A binder at this site had to pair with the backbone of an exposed β-strand, cover the nonpolar side chains between that strand and a neighbouring helix, and suit a rim where acidic residues lay close to arginines. The target was a choline/carnitine acyltransferase domain-containing protein from Protostomia, possibly a single domain of it, and the binder was a nanobody.

Target sequence: MARFLFFTEFQLDDKSKNFITEALIKYKKITDSLDINLLEFLDFGRNTCKKHKVSPDSIMQLAFQIAHYKLNKRFVSTYESCSTAAFKHGRTETMRPCTVETKAVCLDISSKDKPAREFIVEKIKKCSALHGQLIKEAAMGQGFDRHLFALRVLAEKNGKVPELYTDPAFSRLNHYVLSTSTLNSDALMLGAFGPVVPDGYGIGYSIWNDRLGSIVSNYRDHSDGAGYIQCLEQALRDLYDCLK

Starting nanobody: EVQLLESGGGLVQAGDSLRLSCAASGRTNGVYTMGWFRQAPGKEREFVAAIKWYDDSTYYADSVKGRFTISRDNAKNTVYLQMNSLKPEDTAIYYCAAPTILISSGRFTESQFDYWGQGTQVTVSS

This is the structural model for those sequences.
Amino acid sequence: MARFLFFTEFQLDDKSKNFITEALIKYKKITDSLDINLLEFLDFGRNTCKKHKVSPDSIMQLAFQIAHYKLNKRFVSTYESCSTAAFKHGRTETMRPCTVETKAVCLDISSKDKPAREFIVEKIKKCSALHGQLIKEAAMGQGFDRHLFALRVLAEKNGKVPELYTDPAFSRLNHYVLSTSTLNSDALMLGAFGPVVPDGYGIGYSIWNDRLGSIVSNYRDHSDGAGYIQCLEQALRDLYDCLK
Amino acid sequence: EVQLLESGGGLVQAGDSLRLSCAASGRTNGVYTMGWFRQAPGKEREFVAAIKWYDDSTYYADSVKGRFTISRDNAKNTVYLQMNSLKPEDTAIYYCAAPTILISSGRFTESQFDYWGQGTQVTVSS
Repeated sequence: MARFLFFTEFQLDDKSKNFITEALIKYKKITDSLDINLLEFLDFGRNTCKKHKVSPDSIMQLAFQIAHYKLNKRFVSTYESCSTAAFKHGRTETMRPCTVETKAVCLDISSKDKPAREFIVEKIKKCSALHGQLIKEAAMGQGFDRHLFALRVLAEKNGKVPELYTDPAFSRLNHYVLSTSTLNSDALMLGAFGPVVPDGYGIGYSIWNDRLGSIVSNYRDHSDGAGYIQCLEQALRDLYDCLK
Repeated sequence: EVQLLESGGGLVQAGDSLRLSCAASGRTNGVYTMGWFRQAPGKEREFVAAIKWYDDSTYYADSVKGRFTISRDNAKNTVYLQMNSLKPEDTAIYYCAAPTILISSGRFTESQFDYWGQGTQVTVSS
């Protein structure tokens, strides 16, 4: 659990007092509109993933997508923060864990007529391998989204914005309903992972040797956080049942 | 923010049945699990039973399996503990409890629960 910052009162002019007052009102409005739901999943963790030669992070990201599909019956854009470990003071990069491969697993897990376990496990392992590749590319500064951002900045500097960036499909791709980050990166666990779109979820998570944890935030009146966290528990159980 | 109120305790004879109720009120939209604990005189509070609301999974301590049944009424936000074949060893204060987090396993400990009722006494005479 992250520590809370304590307010320290200073001698302030009226302009600074007004700015502080406005910030406090905005903070209260935002926090009053959020639901927070927590999961502690005790049936497996990192050790089980290692035993079955799958990435624990890939399993978590797959579970987030399965949970959303179970709840809302649609696939959505997912954001995962990713550090650039190539430099001593790495920077956070973006990667998109939702792929054709993860969608196939979501469909299999949710199907009434599920494929044989061996086929599902093979797809899970493919998801894990691809996830590792995408994280490596993003961490080395070669992520797709960083490249697109750089091209947009250069195009805007030259007074031309390519049709890609104005296409409604591009807007939908950047509508990150699932915004995710691991909890073991700094003490930004609480509130730092708020949803980035009205109908979205901010998802922090932790991976321990024998258990998994997640904190899910959402806007109370725009999405179903209690339903999501229950679907997440089910998704993790479904994945565990496939692997064991 | 969630209030839990137990009822249904009393004095019964060994072999009798008793049904406890726990009504939840307040902000209940985040209540995923409700459980029963009990504390006999001079002993630690121990887990009895729990039910998850989204899939109706039930969990029981070994000492009560086959004799106790936990159930719920979602419309009333109420959980019931049907206690059959009661023994003097079941004499305890029974507490209703709920965690603030969703706990995936069936191994429930006192420290995982944050909301507690005041308890209801169950006494089973020999």

All structures and changes in binding described here were predicted by a computational model, and none was measured. Residues are numbered sequentially along each chain, not by an antibody scheme. Each step made substitutions in the baseline, the best nanobody up to that point.

At the start, the nanobody's CDR3 loop ran along target residues Leu38 to Leu42. CDR1 reached both that strand and the helix spanning Ala226 to Arg237, while CDR2 faced the helix.

The first step, Lys52→Ser, replaced a CDR2 lysine that formed a salt bridge with target Glu233 and lay near the like charge of target Arg237. The model rated the variant less likely to bind, and lysine stayed. No reliable pose emerged, but a short, neutral serine could not have kept the salt bridge, which may explain the loss.

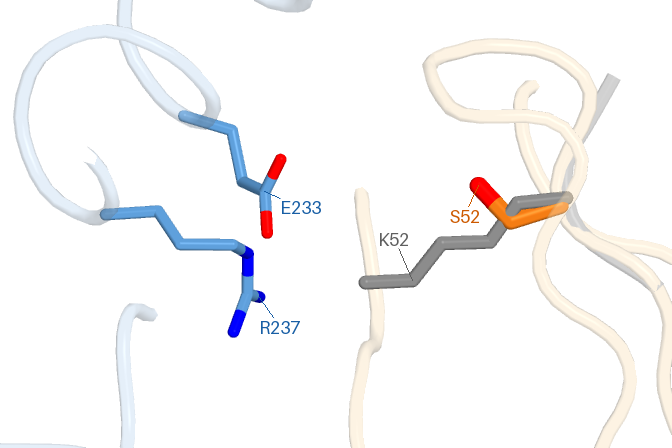
Lys52→Ser laid onto the baseline pose beside target Glu233 and Arg237, with the old side chain gray, the new one orange and target residues blue. Each close-up shows one of several predicted models, with close polar atoms joined by dashes; a bond that most other predictions lack is treated as absent in the text.

Lys52→Arg exchanged the same partner of target Glu233 for a longer cation. Binding was about as likely as before, by the model, so the baseline was unchanged. Arginine reproduced both the salt bridge and the proximity to target Arg237, suggesting that either positive side chain served in this setting.

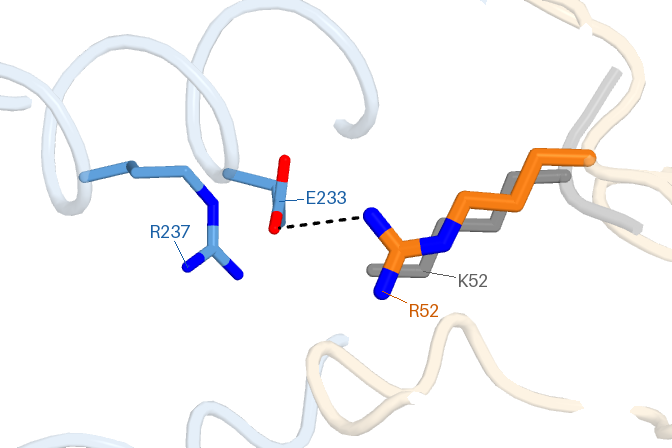
Lys52→Arg with target Glu233 and Arg237.

Also in CDR2, Tyr54→His changed a ring that rested against target Gln230 and Gln234 and hydrogen-bonded to Glu233. The predicted likelihood of binding held level, and tyrosine was retained. Histidine kept the Glu233 bond and Gln230 packing and added a backbone hydrogen bond to Gln230. That gain may have offset losing the Gln234 contact and a bond between binder Ser104 and target Arg237.

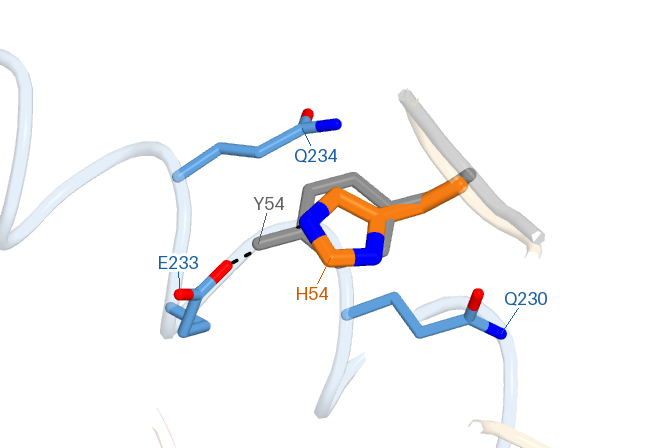
Tyr54→His with target Gln230, Glu233 and Gln234, the old binder laid onto the new pose.

Ser104→Phe altered a CDR3 serine that hydrogen-bonded to the backbone of target Glu40 and Leu42, sat against Phe41 and Glu233, and bonded through its own backbone to Arg237. By the model, this design was less likely to bind, and it was dropped. It could not be placed with confidence. A bulky ring without a hydroxyl probably fitted poorly so close to the strand.

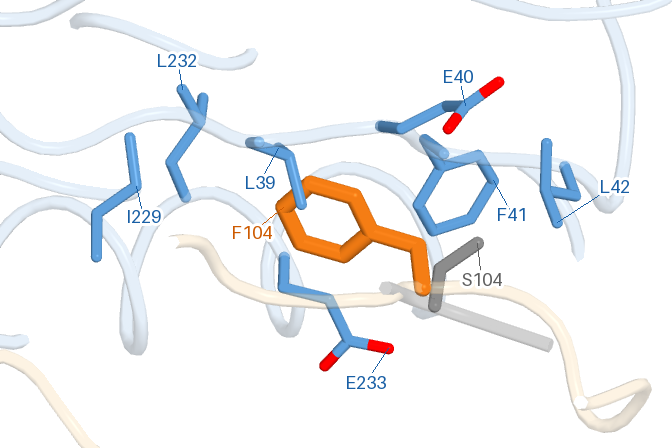
Ser104→Phe laid onto the baseline pose, among target residues including Glu40, Phe41, Leu42 and Glu233.

In CDR1, Arg27→Asn neutralised a residue that paired with target Asp35 but also approached target Arg220. Binding became less likely in the model, so arginine remained. The variant's pose was uncertain; one reading is that attraction to Asp35 had outweighed repulsion from Arg220 in the starting design.

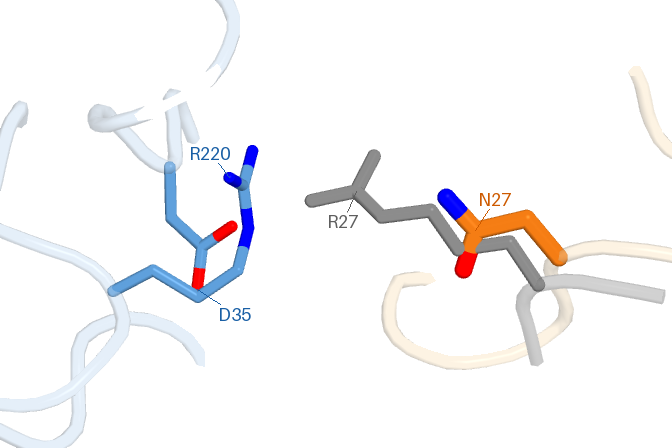
Arg27→Asn with target Asp35 and Arg220.

Asn29→Ser shortened a CDR1 residue that only grazed target Asp35 and Ala226. The model found the variant neither more nor less likely to bind, and it was not adopted. Serine brushed the same residues, so neither small polar side chain appeared to contribute much.

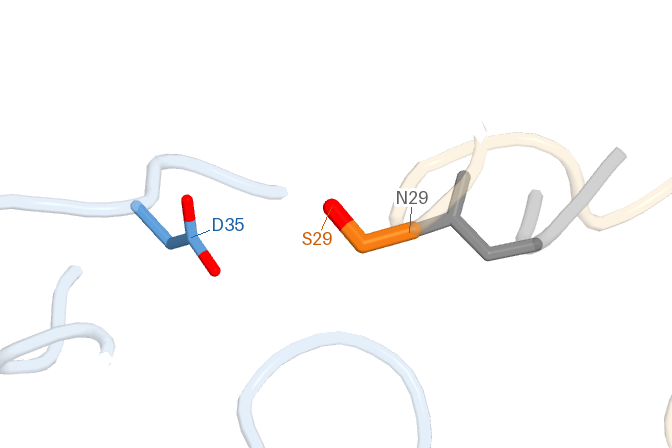
Asn29→Ser near target Asp35.

The next step combined Tyr32→Phe, Tyr54→Phe, Leu102→Pro and Ser104→Gly. Tyr32 in CDR1 hydrogen-bonded to target Asn37 and lay against it and Ala226, Ile229 and Gln230. Leu102 in CDR3 paired its backbone with target Leu38 and Glu40 and nestled among Leu39, Ile229, Gln230 and Glu233. Tyr54 and Ser104 held the helix and strand as described above.

The combination was predicted to be less likely to bind and was discarded. It gave no dependable pose, and no substitution could be blamed alone. Proline was a plausible contributor, since it lacks the amide hydrogen used in strand pairing.

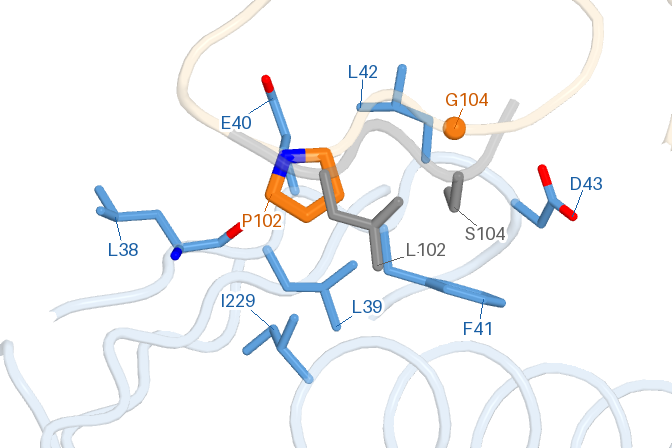
Leu102→Pro and Ser104→Gly laid onto the baseline pose, with target Leu38 to Asp43 and Ile229.

Asn29→Arg, Tyr32→Phe and Glu110→Leu were then made together. Asn29 had skimmed target Asp35 and Ala226, Tyr32 had spanned target Asn37 and the helix, and Glu110 in CDR3 had no lasting contact. The model judged this variant more likely to bind, and it became the baseline.

Arg29 formed a salt bridge with target Asp224 and leaned on Ala226. Phe32 kept the helix packing without the hydrogen bond to Asn37, and Leu110 made no persistent contact. The new charge pair was the most visible explanation, although the step did not isolate it.

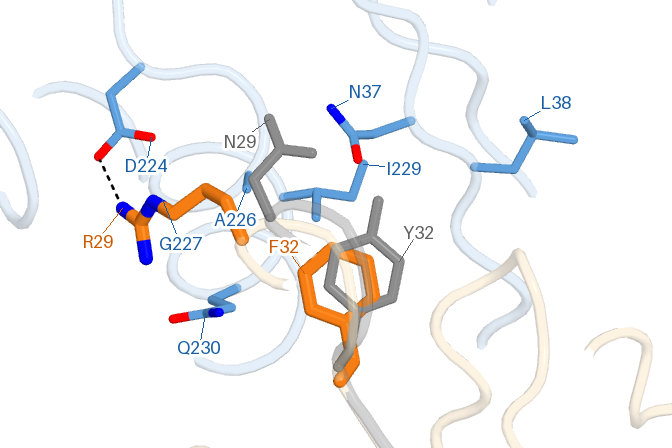
Tyr32→Phe and Asn29→Arg among target residues including Asn37, Asp224, Ala226, Ile229 and Gln230.

Pro99→Arg changed a residue at the start of CDR3 that had no stable contact with the target. The variant was far more likely to bind, by the model, and was carried forward. The contacts did not explain this. Arg99 did not engage the target either, binder Lys52 drew away from both Glu233 and Arg237 of the target, and binder Ser104 lost its bond to Arg237. Removing proline's backbone constraint may have let the loop settle differently.

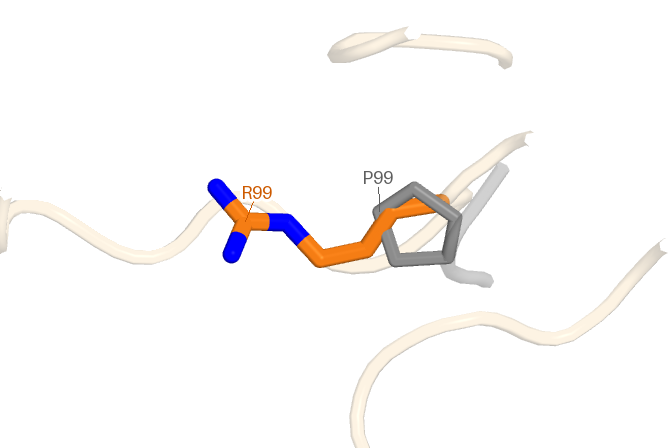
Pro99→Arg, the old binder laid onto the new pose, with no target residue close enough to draw.

Lys52→Arg was tried again on this baseline, where the lysine no longer touched the target consistently. Predicted binding became more likely, and the substitution was kept. The pose shifted, and Arg52 restored the salt bridge to target Glu233 despite nearby Arg237. Arginine's longer reach probably mattered once lysine had lost contact, which would explain why the same substitution had earlier been neutral.

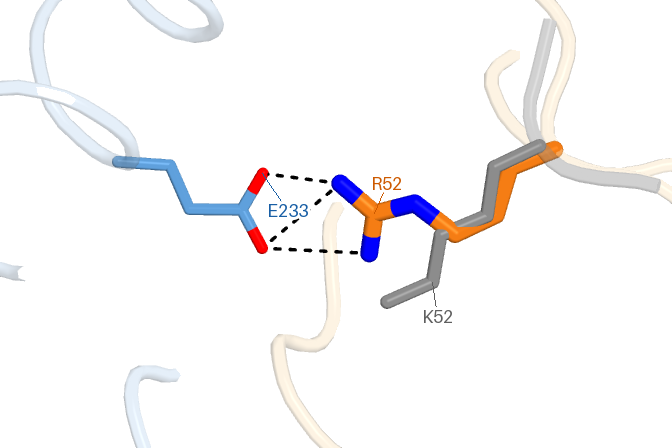
Lys52→Arg with target Glu233.

Arg27→Tyr, Arg29→Lys, Tyr54→Phe and Ser104→Arg followed as a group. In this baseline, Arg27 lay near target Arg220 without its Asp35 bridge, Arg29 paired with target Asp224, and Tyr54 rested on target Gln230. Ser104 still held the target strand and now also hydrogen-bonded to Asp43.

The model rated the group far less likely to bind, and it was rejected. With no trustworthy pose, the cause remained open, though crowding at position 104 would agree with the earlier phenylalanine result.

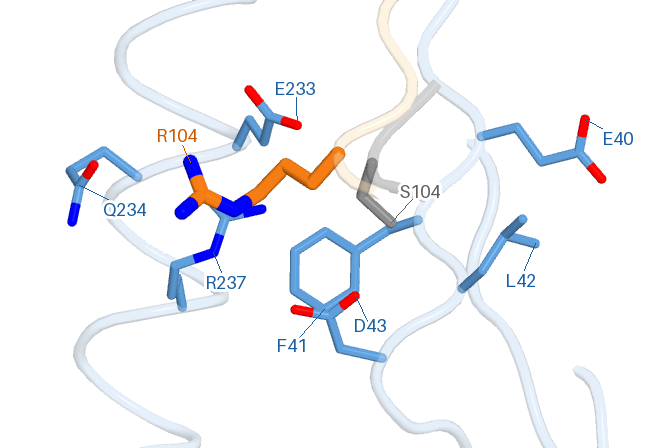
Ser104→Arg laid onto the baseline pose, with target Glu40 to Asp43, Glu233, Gln234 and Arg237.

Thr109→Lys added a positive charge at a CDR3 position with no regular target partner. The modelled likelihood of binding was essentially unchanged, and threonine stayed. Lysine found no partner either, so its charge presumably had little to act on.

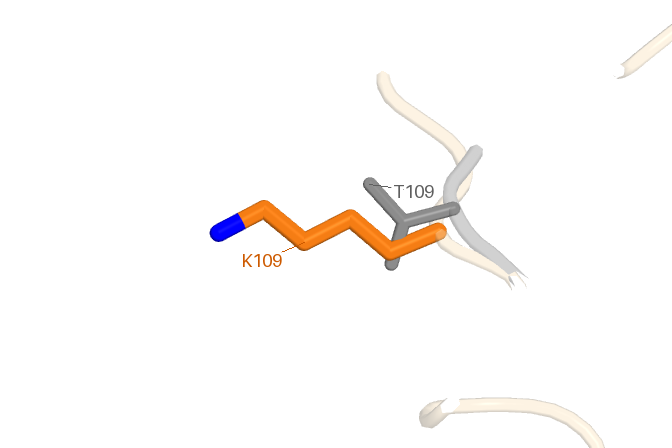
Thr109→Lys, with no target residue close enough to draw.

Arg52→Asn replaced the CDR2 arginine that bridged to target Glu233 beside Arg237. This left the nanobody less likely to bind in the model, and the baseline stood. Asparagine made no sustained contact. Like the serine result, this suggested that position 52 was better served by a long, positive side chain.

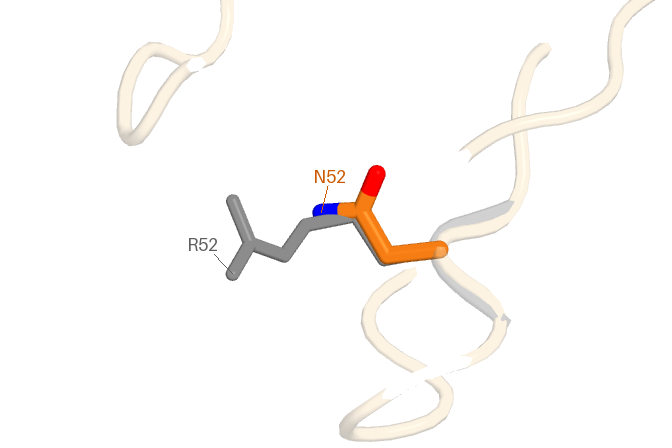
Arg52→Asn, the old binder laid onto the new pose, with no target residue near enough to show.

Another step joined Phe32→Asn, Ser104→Val and Ser105→Leu. Phe32 had covered target Asn37, Ala226, Ile229 and Gln230, Ser104 had bonded to target Glu40, Leu42 and Asp43, and its neighbour Ser105 had touched Leu42. Binding was far less likely, by the model, and none of these was kept. No pose could be assigned reliably. Losing the aromatic surface or exchanging serine hydroxyls for branched hydrocarbons could each have contributed.

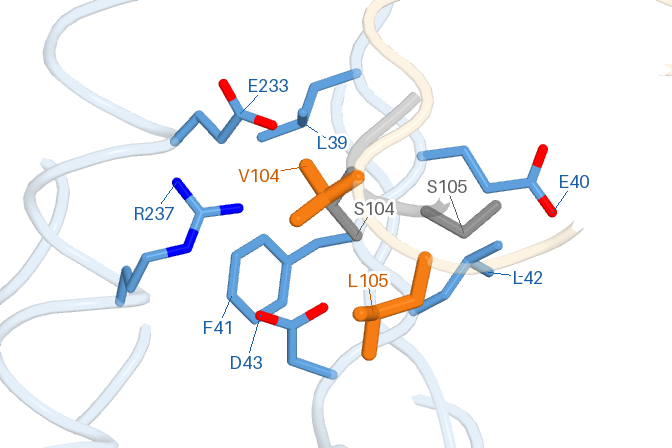
Ser104→Val and Ser105→Leu laid onto the baseline pose, with target Leu39 to Asp43, Glu233 and Arg237.

Leu102→Asn put a polar side chain of similar size where leucine lay among target Leu39, Ile229, Gln230 and Glu233. The model found the variant far less likely to bind, so leucine was retained.

In a shifted pose, Asn102 kept the backbone pairing, still touched Leu39 and Ile229, and gained a hydrogen bond to Glu233. However, it no longer packed against Gln230 or Glu233, and binder Phe32 also lost Gln230. The new bond apparently could not repay the lost packing and the cost of burying an amide beside nonpolar residues.

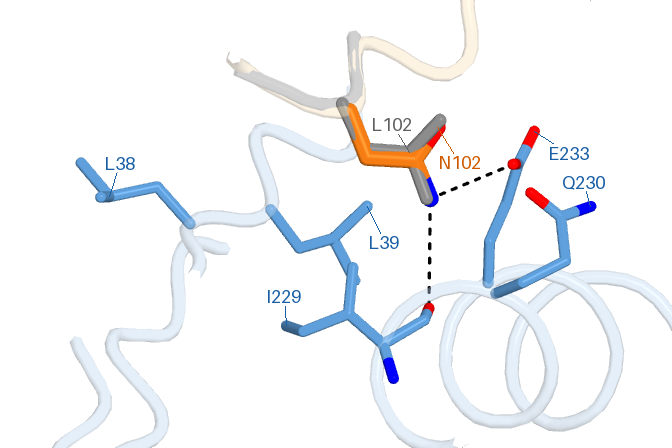
Leu102→Asn with target Leu38, Leu39, Ile229, Gln230 and Glu233.

Ser111→Gly removed a CDR3 side chain that made no consistent target contact. The variant was about equally likely to bind, according to the model, and was set aside. Glycine also stayed clear of the target, and the position seemed to tolerate the added flexibility.

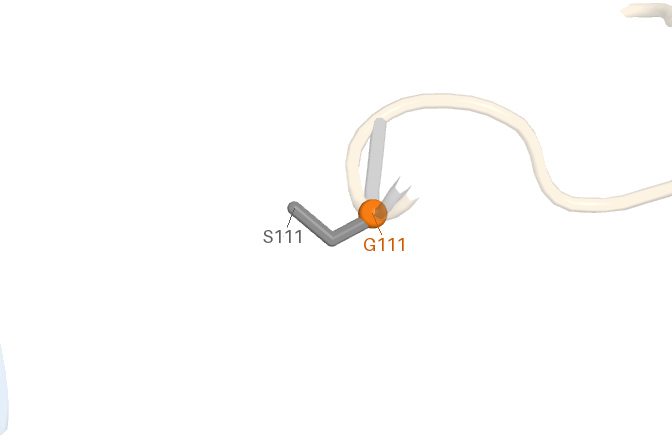
Ser111→Gly, the old binder laid onto the new pose, with no target residue close enough to draw.

Trp53→Leu in CDR2 was combined with Ser105→Gly, Thr109→Lys and Gln112→Glu in CDR3. Of the old residues, only Ser105 had a steady contact, with target Leu42. By the model, the resulting nanobody was more likely to bind, and all four substitutions entered the baseline.

Gly105 only brushed target Asp43, and the other new residues made no lasting contact. The unchanged binder Arg107, however, gained a salt bridge with target Glu40 and settled against Leu42. Glycine may have allowed the loop to bring Arg107 inward, but its effect was not separated from the others; only Thr109→Lys had been tried alone, without evident effect.

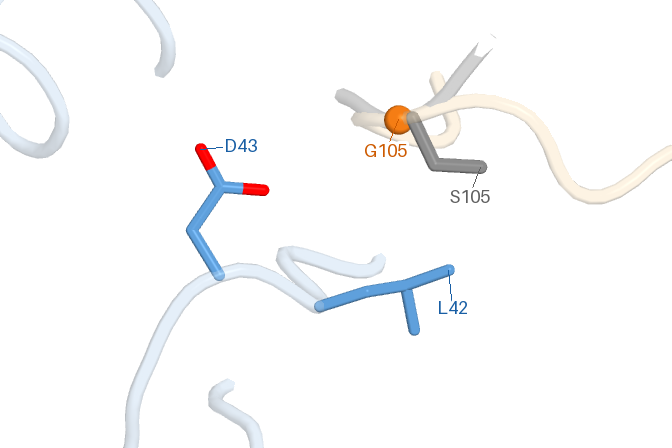
Ser105→Gly with target Leu42 and Asp43.

This design was the best overall. It had a confidently predicted interface and was far more likely to bind than the starting nanobody, by the model. It carried Asn29→Arg, Tyr32→Phe, Lys52→Arg, Trp53→Leu, Pro99→Arg, Ser105→Gly, Thr109→Lys, Glu110→Leu and Gln112→Glu.

Final nanobody: EVQLLESGGGLVQAGDSLRLSCAASGRTRGVFTMGWFRQAPGKEREFVAAIRLYDDSTYYADSVKGRFTISRDNAKNTVYLQMNSLKPEDTAIYYCAARTILISGGRFKLSEFDYWGQGTQVTVSS

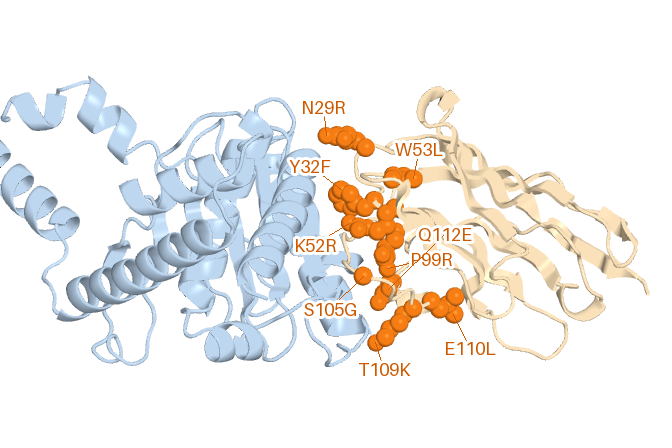
The final complex, with the target pale blue, the binder pale orange and side chains that differ from the start as orange spheres.

Taken together, the predictions favored a binder whose residues 101 to 104 ran along target Leu38 to Leu42, with backbone pairing at 102 and 104 and isoleucines packing at 101 and 103. They favored a nonpolar leucine at 102 between strand and helix, a small serine at 104, and rings at 32 and 54 against the helix, with no need for a hydroxyl at 32. Around this core, the preferred design set arginines at 27, 29, 52 and 107 opposite target Asp35, Asp224, Glu233 and Glu40, respectively. Arginine was also strongly preferred to proline at 99, despite making no steady contact. The predictions disfavored a polar residue at 102, bulk at 104, and short neutral side chains at 27 and 52, and less certainly, proline within the paired strand or loss of the ring at 32.